The target was the TrkA C-terminal domain-containing protein from Acidaminococcus.

Target sequence: MESNVETLYRLMNGRVEALEFLLDKKSPLIGPKLAEMKIKKNVLIAGIVREGKLIIPGGQDAFQVGDTVIVVTTHRGFHDMENILE

Starting binder sequence: DRMSEEELEEFRRWARRVIREAMRIARRRGLSREQAFIYVVGYVVAPLIRLRLKGREARDEAAEVLARNLEEAAEAAEEVFDEFEEEIEEEFRQ

In silico complex, binder last:
């Protein structure tokens, strides 16, 4: 379960990572609107893949069970989706 | 099976155009250097993911070939992104 994250791309000579996180059935991130979450600086929720389609989320969107979340960040060492929170 | 060298070069040209457009937008928005790195990457990653998803929808041997070609194109895009690191360093303020 700690392996629910994959690095898609390391870009800009490793300055930026694009990561894929699979949200399983039990995650405290599911439910709250994105605008309500205290997300770290320099983290971008770039997309949500849901039912095989890419959604570009806004502040009124929320994560659901089964979502794959695309994160772009300059942080290192993210291995759990909860790492995006302050 | 594999993309030709000409197809890869066309893809690299596309990637450069999209990256330069993203940089122009980032400058107009007054983003910091670190914000610009993130924005530029995010701006291009969405179309790459859409291409990858489109390849997965096919349900046969052709789908496997398409998926491999898209991955090769993504690797070429990574090389192009690396070329722009210094340009962002120089053009955006911390």
């Amino acid at each position: 379960m700690e392996s629910n994250v994959e690095t898609l791309y390391r870009l800009m000579n490793g300055r930026v990572e694009a990561l894929e996180f699979l949200l399983d059935k039990k995650s405290p991130l599911i439910g709250p609107k994105l605008a309500e979450m205290k997300i770290k600086k320099n983290v971008l929720i770039a997309g949500i893949v849901r039912e095989g389609k890419l959604i570009i989320p806004g502040g009124q969107d929320a994560f659901q069970v089964g979502d794959t979340v695309i994160v772009v960040t300059t942080h290192r060492g993210f291995h759990d989706m909860e790492n995006i929170l302050e | 099976d594999r993309m030709s060298e000409e197809e890869l070069e066309e893809f690299r040209r596309w990637a450069r155009r999209v990256i330069r457009e993203a940089m122009r937008i980032a400058r107009r928005r007054g983003l910091s250097r670190e914000q610009a790195f993130i924005y530029v990457v995010g701006y291009v990653v969405a179309p790459l993911i859409r291409l990858r998803l489109k390849g997965r929808e096919a349900r046969d041997e052709a789908a496997e070939v398409l998926a491999r070609n898209l991955e090769e194109a993504a690797e070429a895009a990574e090389e192009v992104f690396d070329e722009f690191e210094e340009e962002i360093e120089e053009e955006f303020r911390q």

All structures and effects on binding came from computational prediction, and none was measured.

## Mutant 1: positions 11 and 85

The binder edits Phe11Leu and Glu85Leu made the modelled interface deteriorate sharply relative to the starting design, which served as the first reference and remained so. Phe11, in helix 1, had no steady target contact. Glu85, in helix 4, had touched the target's Met12, hydrogen-bonded to Asn13 and formed a salt bridge with Arg15. The mutant could not be placed reliably, plausibly because leucine supplies neither polar interaction, although an effect of Leu11 on the fold was not excluded.

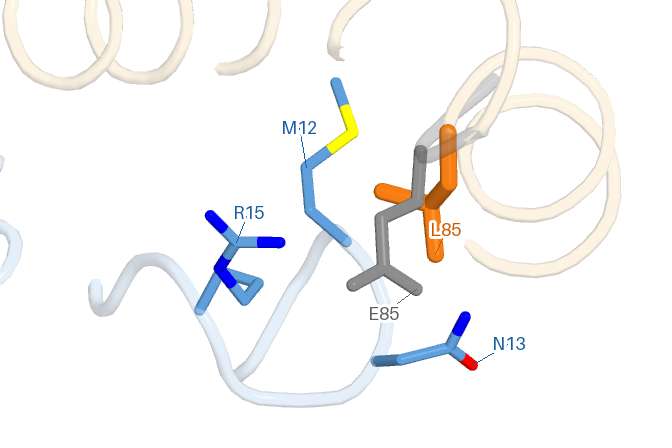
Glu85Leu, overlaid on the earlier pose, with the old side chain in gray, the new in orange and target Met12, Asn13 and Arg15 in blue. Throughout, dashed lines are the polar contacts of just the one model drawn; some don't hold up in repeat predictions, and the text doesn't count them.

## Mutant 2: positions 37 and 53

Phe37Met with Leu53Val, both in helix 2, ranked about level with the reference and was not retained. Phe37 had lain against target Met12, Arg15 and Val16, whereas methionine kept only Arg15. The shorter Val53 lost target Val49 and merely grazed Gly52 and Lys53. These hydrophobic positions apparently tolerated some loss of contact.

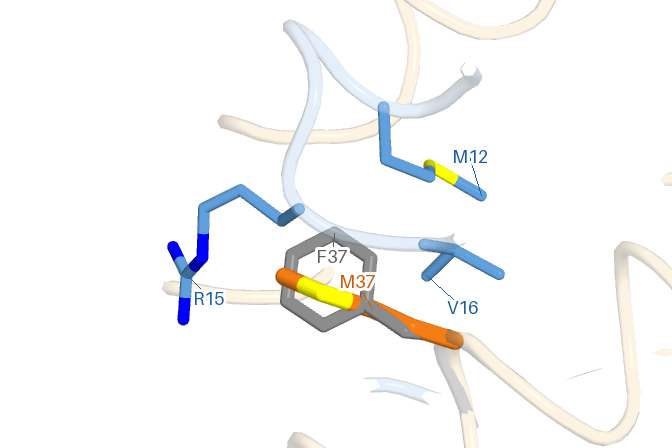
Phe37Met beside target Met12, Arg15 and Val16.

## Mutant 3: positions 34, 41 and 78

Glu34Ile, Val41Ala and Glu78Tyr together came out far behind in the prediction and were discarded. In helix 2, Glu34 had hydrogen-bonded to target Asn42 and Thr74, and Val41 had met a hydrophobic patch of Leu11, Met12, Val16 and Val72. Glu78, in helix 4, had rested on target Tyr9 and Leu11. No dependable binding mode emerged. Lost hydrogen bonds, a cavity left by alanine or crowding by tyrosine could each have contributed.

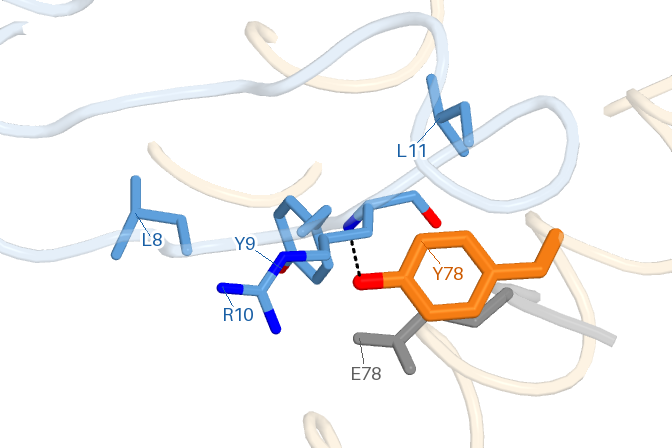
Glu78Tyr near target Leu8, Tyr9, Arg10 and Leu11.

## Mutant 4: positions 34, 37 and 53

Combining Glu34Arg, Phe37Ala and Leu53Val was predicted to weaken binding greatly, and the reference stood. The mutant's placement was uncertain. Since Val53 had been tolerated in mutant 2, the other edits were the likelier causes: arginine removed the carboxylate that bonded to target Asn42 and Thr74, and alanine was probably too small to cover Met12, Arg15 and Val16.

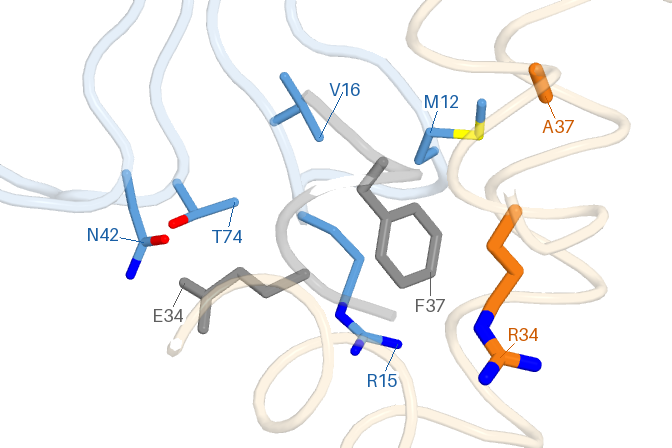
Glu34Arg and Phe37Ala, overlaid on the earlier pose, with target Met12, Arg15, Val16, Asn42 and Thr74.

## Mutant 5: positions 37 and 82

With Phe37Met and Asp82Ser, the modelled interface improved, and this mutant became the reference. Met37 contacted target Met12 and Arg15 but not Val16. In helix 4, Asp82 had hydrogen-bonded to the backbone of target Met12 and Asn13; serine only brushed Asn13, and the binder's Glu78 took over those bonds. Binder Glu85 no longer nestled against Asn13, and Ile88 left Met12. The smaller serine may have let Glu78 reach this target loop, but neither edit was tested alone.

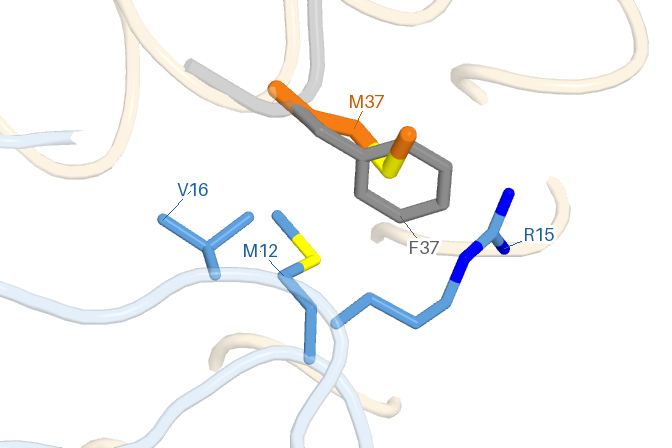
Phe37Met with target Met12, Arg15 and Val16.

## Mutant 6: positions 85 and 89

The double edit Glu85Lys and Glu89Lys was expected to give a much weaker binder and was dropped. Both helix 4 glutamates had formed salt bridges with target Arg15, and Glu85 had also hydrogen-bonded to Asn13. The model found no convincing complex, consistent with lysines turning attraction to the arginine into repulsion.

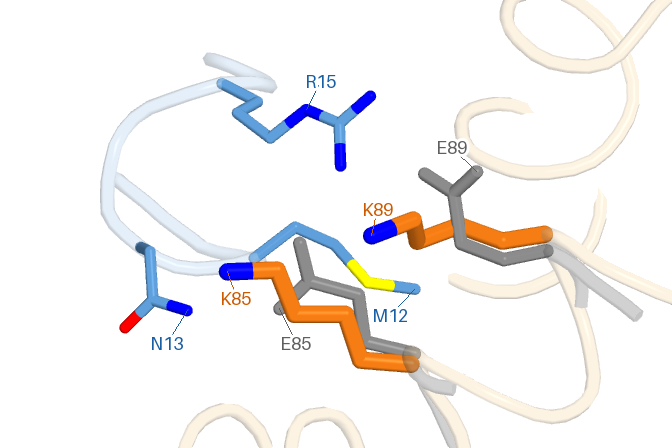
Glu85Lys and Glu89Lys, overlaid on the earlier pose, with target Met12, Asn13 and Arg15.

## Mutant 7: positions 38, 81 and 85

Ile38Ser, Phe81Leu and Glu85Arg ranked far worse and were not kept. Ile38, in helix 2, had sat among target Asn42, Leu44, Val72, Thr73 and Thr74, while Phe81, in helix 4, had covered Leu11 and Met12. The binding mode was left unresolved. Serine and leucine offered less nonpolar surface and Arg85 brought positive charge toward target Arg15, so several explanations were possible.

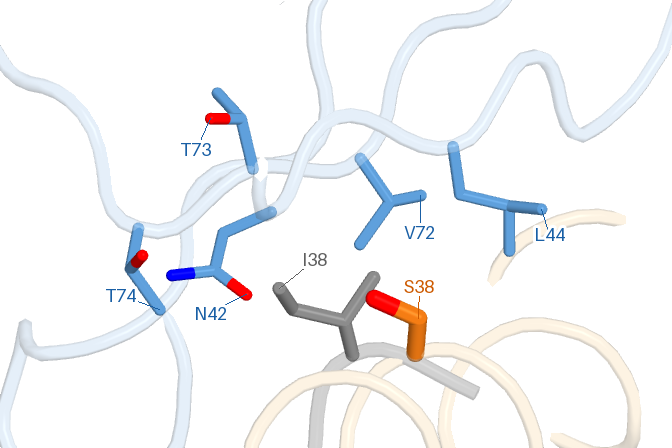
Ile38Ser, overlaid on the earlier pose, with target Asn42, Leu44, Val72, Thr73 and Thr74.

## Mutant 8: positions 38 and 81

Ile38Leu with Phe81Tyr fell far behind in the prediction, leaving the reference unchanged. Although both edits were conservative, the mutant had no reliable placement. Leucine branches differently from isoleucine and may have fitted poorly by target Leu44 and Val72, while tyrosine added a hydroxyl near the nonpolar Leu11 and Met12. At least one site therefore seemed sensitive to fine detail.

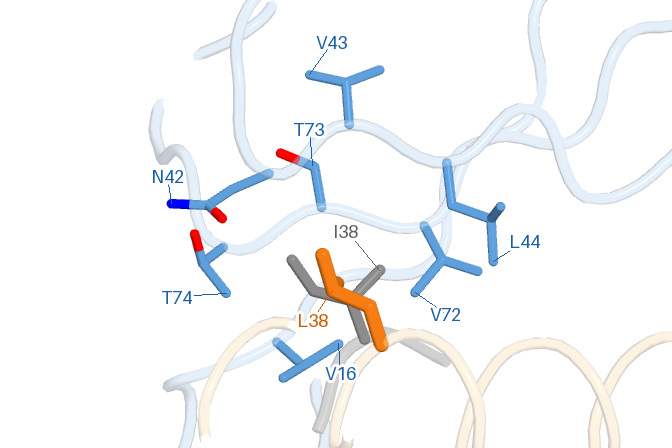
Ile38Leu among target Val16, Asn42, Leu44, Val72 and Thr74.

## Mutant 9: positions 34, 35 and 89

The modelled interface deteriorated with Glu34Leu, Gln35Glu and Glu89Gln, which were set aside. Leu34 lost the hydrogen bonds to target Asn42 and Thr74 and hardly reached either residue. Neutral Gln89 gave up the salt bridge to target Arg15. Position 35, in helix 2, only skimmed Asn42 before and after, so the lost polar interactions were the more probable cause.

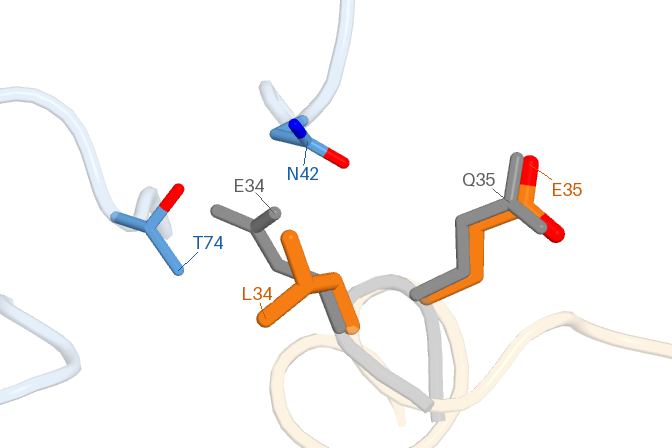
Glu34Leu and Gln35Glu beside target Asn42 and Thr74.

## Mutant 10: positions 37, 38 and 50

Met37Gln, Ile38Tyr and Arg50Leu, all in helix 2, were predicted to weaken binding severely and were not carried forward. Met37 had contacted target Met12 and Arg15, and Arg50 had leaned on Leu54. No trustworthy arrangement was obtained. Glutamine made position 37 more polar, and tyrosine may have been too bulky for the space Ile38 filled by target Leu44 and Val72; the part played by Leu50 was unknown.

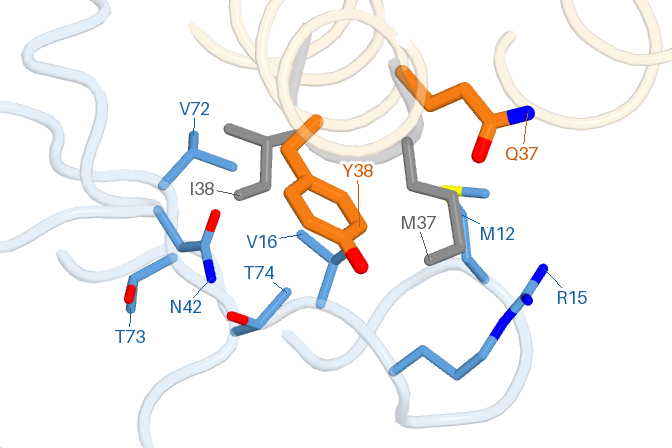
Ile38Tyr and Met37Gln near target Met12, Arg15, Val16, Asn42, Val72 and Thr74.

## Mutant 11: positions 34 and 85

Glu34Asp with Glu85Gly ranked much worse, so the reference was kept. The model could not settle on a complex. Aspartate preserved the charge but may have been too short to reach target Asn42 and Thr74. Glycine removed the side chain that engaged target Met12, Asn13 and Arg15, and could also have destabilized helix 4.

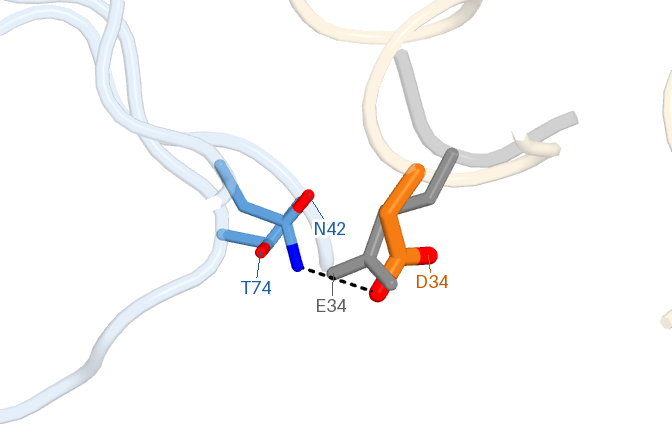
Glu34Asp with target Asn42 and Thr74.

## Mutant 12: positions 34 and 53

Glu34Tyr and Leu53His yielded what was expected to be a far weaker binder, and neither was retained. Tyr34 touched target Thr74 but lost the hydrogen bonds to it and to Asn42. His53 left target Val49, Gly52, Lys53 and Leu54, instead hydrogen-bonding to Glu20 and touching Thr68. Binder Ala46 and Lys54 gained contacts with target Leu54 and Gly52, respectively, while Glu85 shifted from Met12 toward Arg15. The new interactions apparently did not offset those lost.

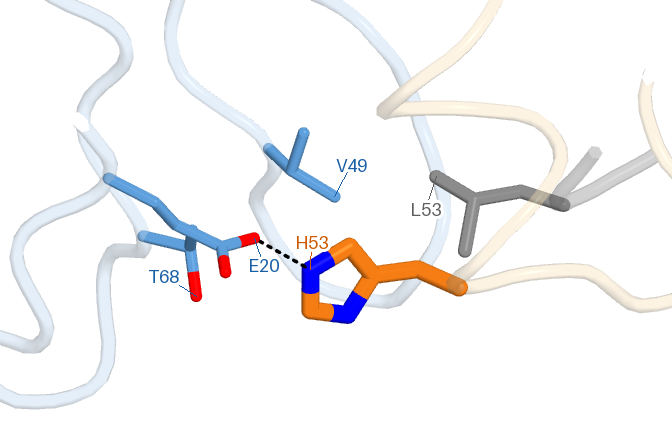
Leu53His with target Glu20, Val49 and Thr68, the old binder overlaid on the new pose.

## Mutant 13: positions 13, 71 and 74

Arg13Ala, Glu71Asp and Ala74Ile came out ahead in the prediction and formed the new reference. Binder position 13, in helix 1, had no steady target contact in either form. In helix 4, Asp71 gained a hydrogen bond to target Tyr9 that glutamate had not made, and Ile74 kept alanine's contact with that ring using a larger nonpolar side chain. Binder Val45, Leu53 and Glu85 lost contact with target Tyr9, Lys53 and Met12, respectively. Better engagement of Tyr9 from helix 4 was a plausible explanation, though the edits were not separated.

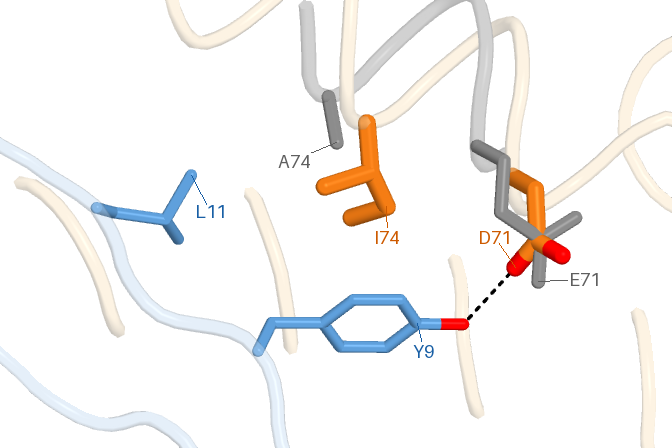
Ala74Ile and Glu71Asp beside target Tyr9 and Leu11.

## Mutant 14: positions 38 and 85

With Ile38Thr and Glu85Leu, the modelled interface deteriorated markedly, and the reference held. Thr38 hydrogen-bonded to the backbone of target Asn42 and kept Leu44 and Val72, but lost Val16 and Thr73. Leu85 touched target Met12 in place of the bonds to Asn13 and Arg15. The salt bridge from binder Arg52 to target Glu20 also disappeared. New contacts from binder Gln35, Val40 and Ile49 seemingly could not make up for the lost charge pairs and nonpolar bulk.

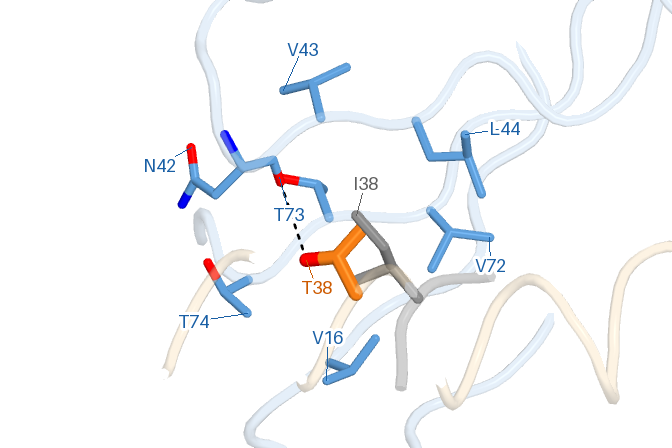
Ile38Thr among target Val16, Asn42, Leu44, Val72 and Thr73.

## Mutant 15: positions 34 and 35

Glu34Arg with Gln35Arg ranked far below the reference and was discarded. Arg34 lay against target Asn42 but made neither of glutamate's hydrogen bonds and lost Thr74. Arg35, like glutamine, scarcely met Asn42. The contacts pointed to the loss of Glu34, although the adjacent positive charges may also have mattered.

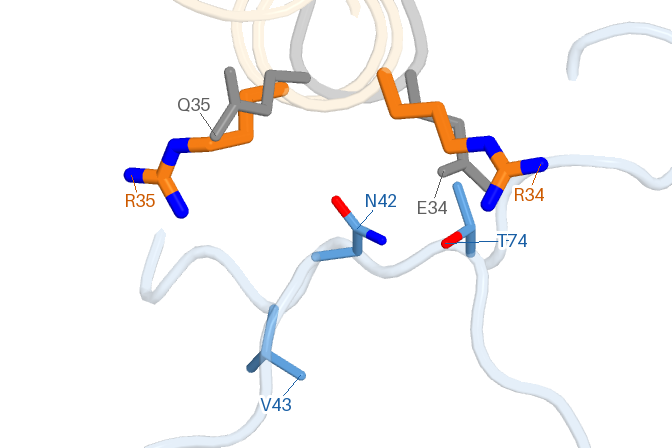
Glu34Arg and Gln35Arg near target Asn42, Val43 and Thr74.

## Mutant 16: positions 50 and 86

Arg50Asp and Glu86Pro were predicted to strengthen binding and were carried forward. Asp50 kept arginine's contacts with target Val49 and Leu54 but lost its hydrogen bond to the Gly52 backbone. Position 86, in helix 4, had no steady target contact before or after, while neighboring Glu85 regained target Met12. Proline may have adjusted the helix locally, but the contacts did not clearly explain the gain.

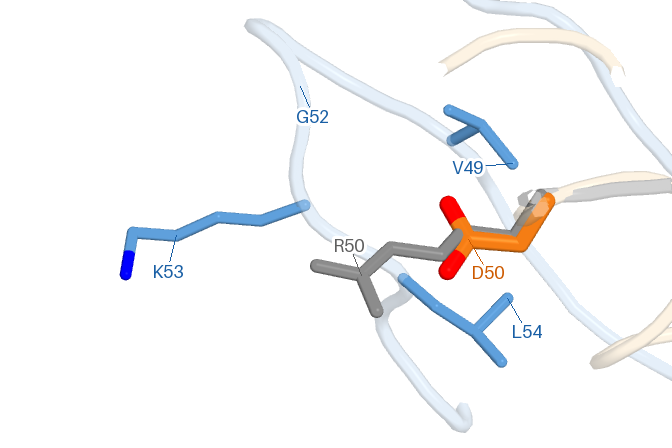
Arg50Asp with target Val49, Gly52, Lys53 and Leu54.

## Final design and target preferences

Mutant 16 was the best design, with a confidently modelled interface that ranked far better than the start. It carried Arg13Ala, Phe37Met, Arg50Asp, Glu71Asp, Ala74Ile, Asp82Ser and Glu86Pro.

Final binder sequence: DRMSEEELEEFRAWARRVIREAMRIARRRGLSREQAMIYVVGYVVAPLIDLRLKGREARDEAAEVLARNLDEAIEAAEEVFSEFEPEIEEEFRQ

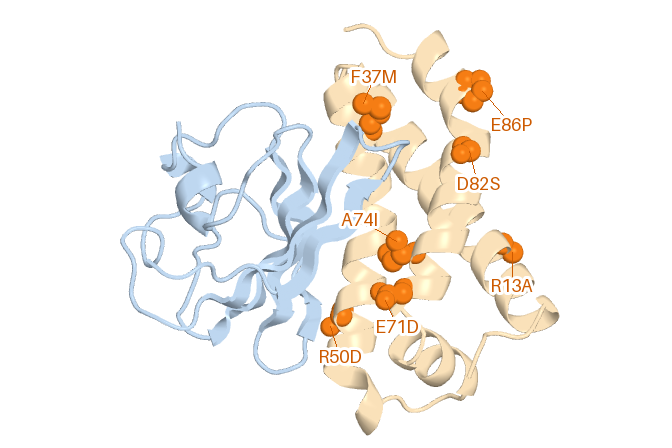
The final complex, with the target in pale blue, the binder in pale orange and side chains that differ from the start as orange spheres.

Because edits were always combined, preferences at single positions remained inferences. The predictions favored a hydrophobic center, with binder Met37, Ile38, Val41 and Phe81 covering target Leu11, Met12, Val16, Leu44 and Val72. Around it they favored acidic binder residues: Glu34 at target Asn42 and Thr74, Glu85 and Glu89 at Arg15, and Glu78 at the backbone of Met12 and Asn13, alongside a small Ser82. Target Tyr9 was suited by the binder's hydrogen-bonding Asp71 and nonpolar Ile74. The best design also paired binder Arg52 with target Glu20 and placed Asp50 and Leu53 against target Val49.

Every mutant that replaced binder Glu34, Ile38 or Glu85 ranked worse, even with the similar Asp34 or Leu38. The predictions thus argued against removing the carboxylates at 34 and 85, placing positive charge opposite target Arg15, or changing the size, shape or polarity of Ile38.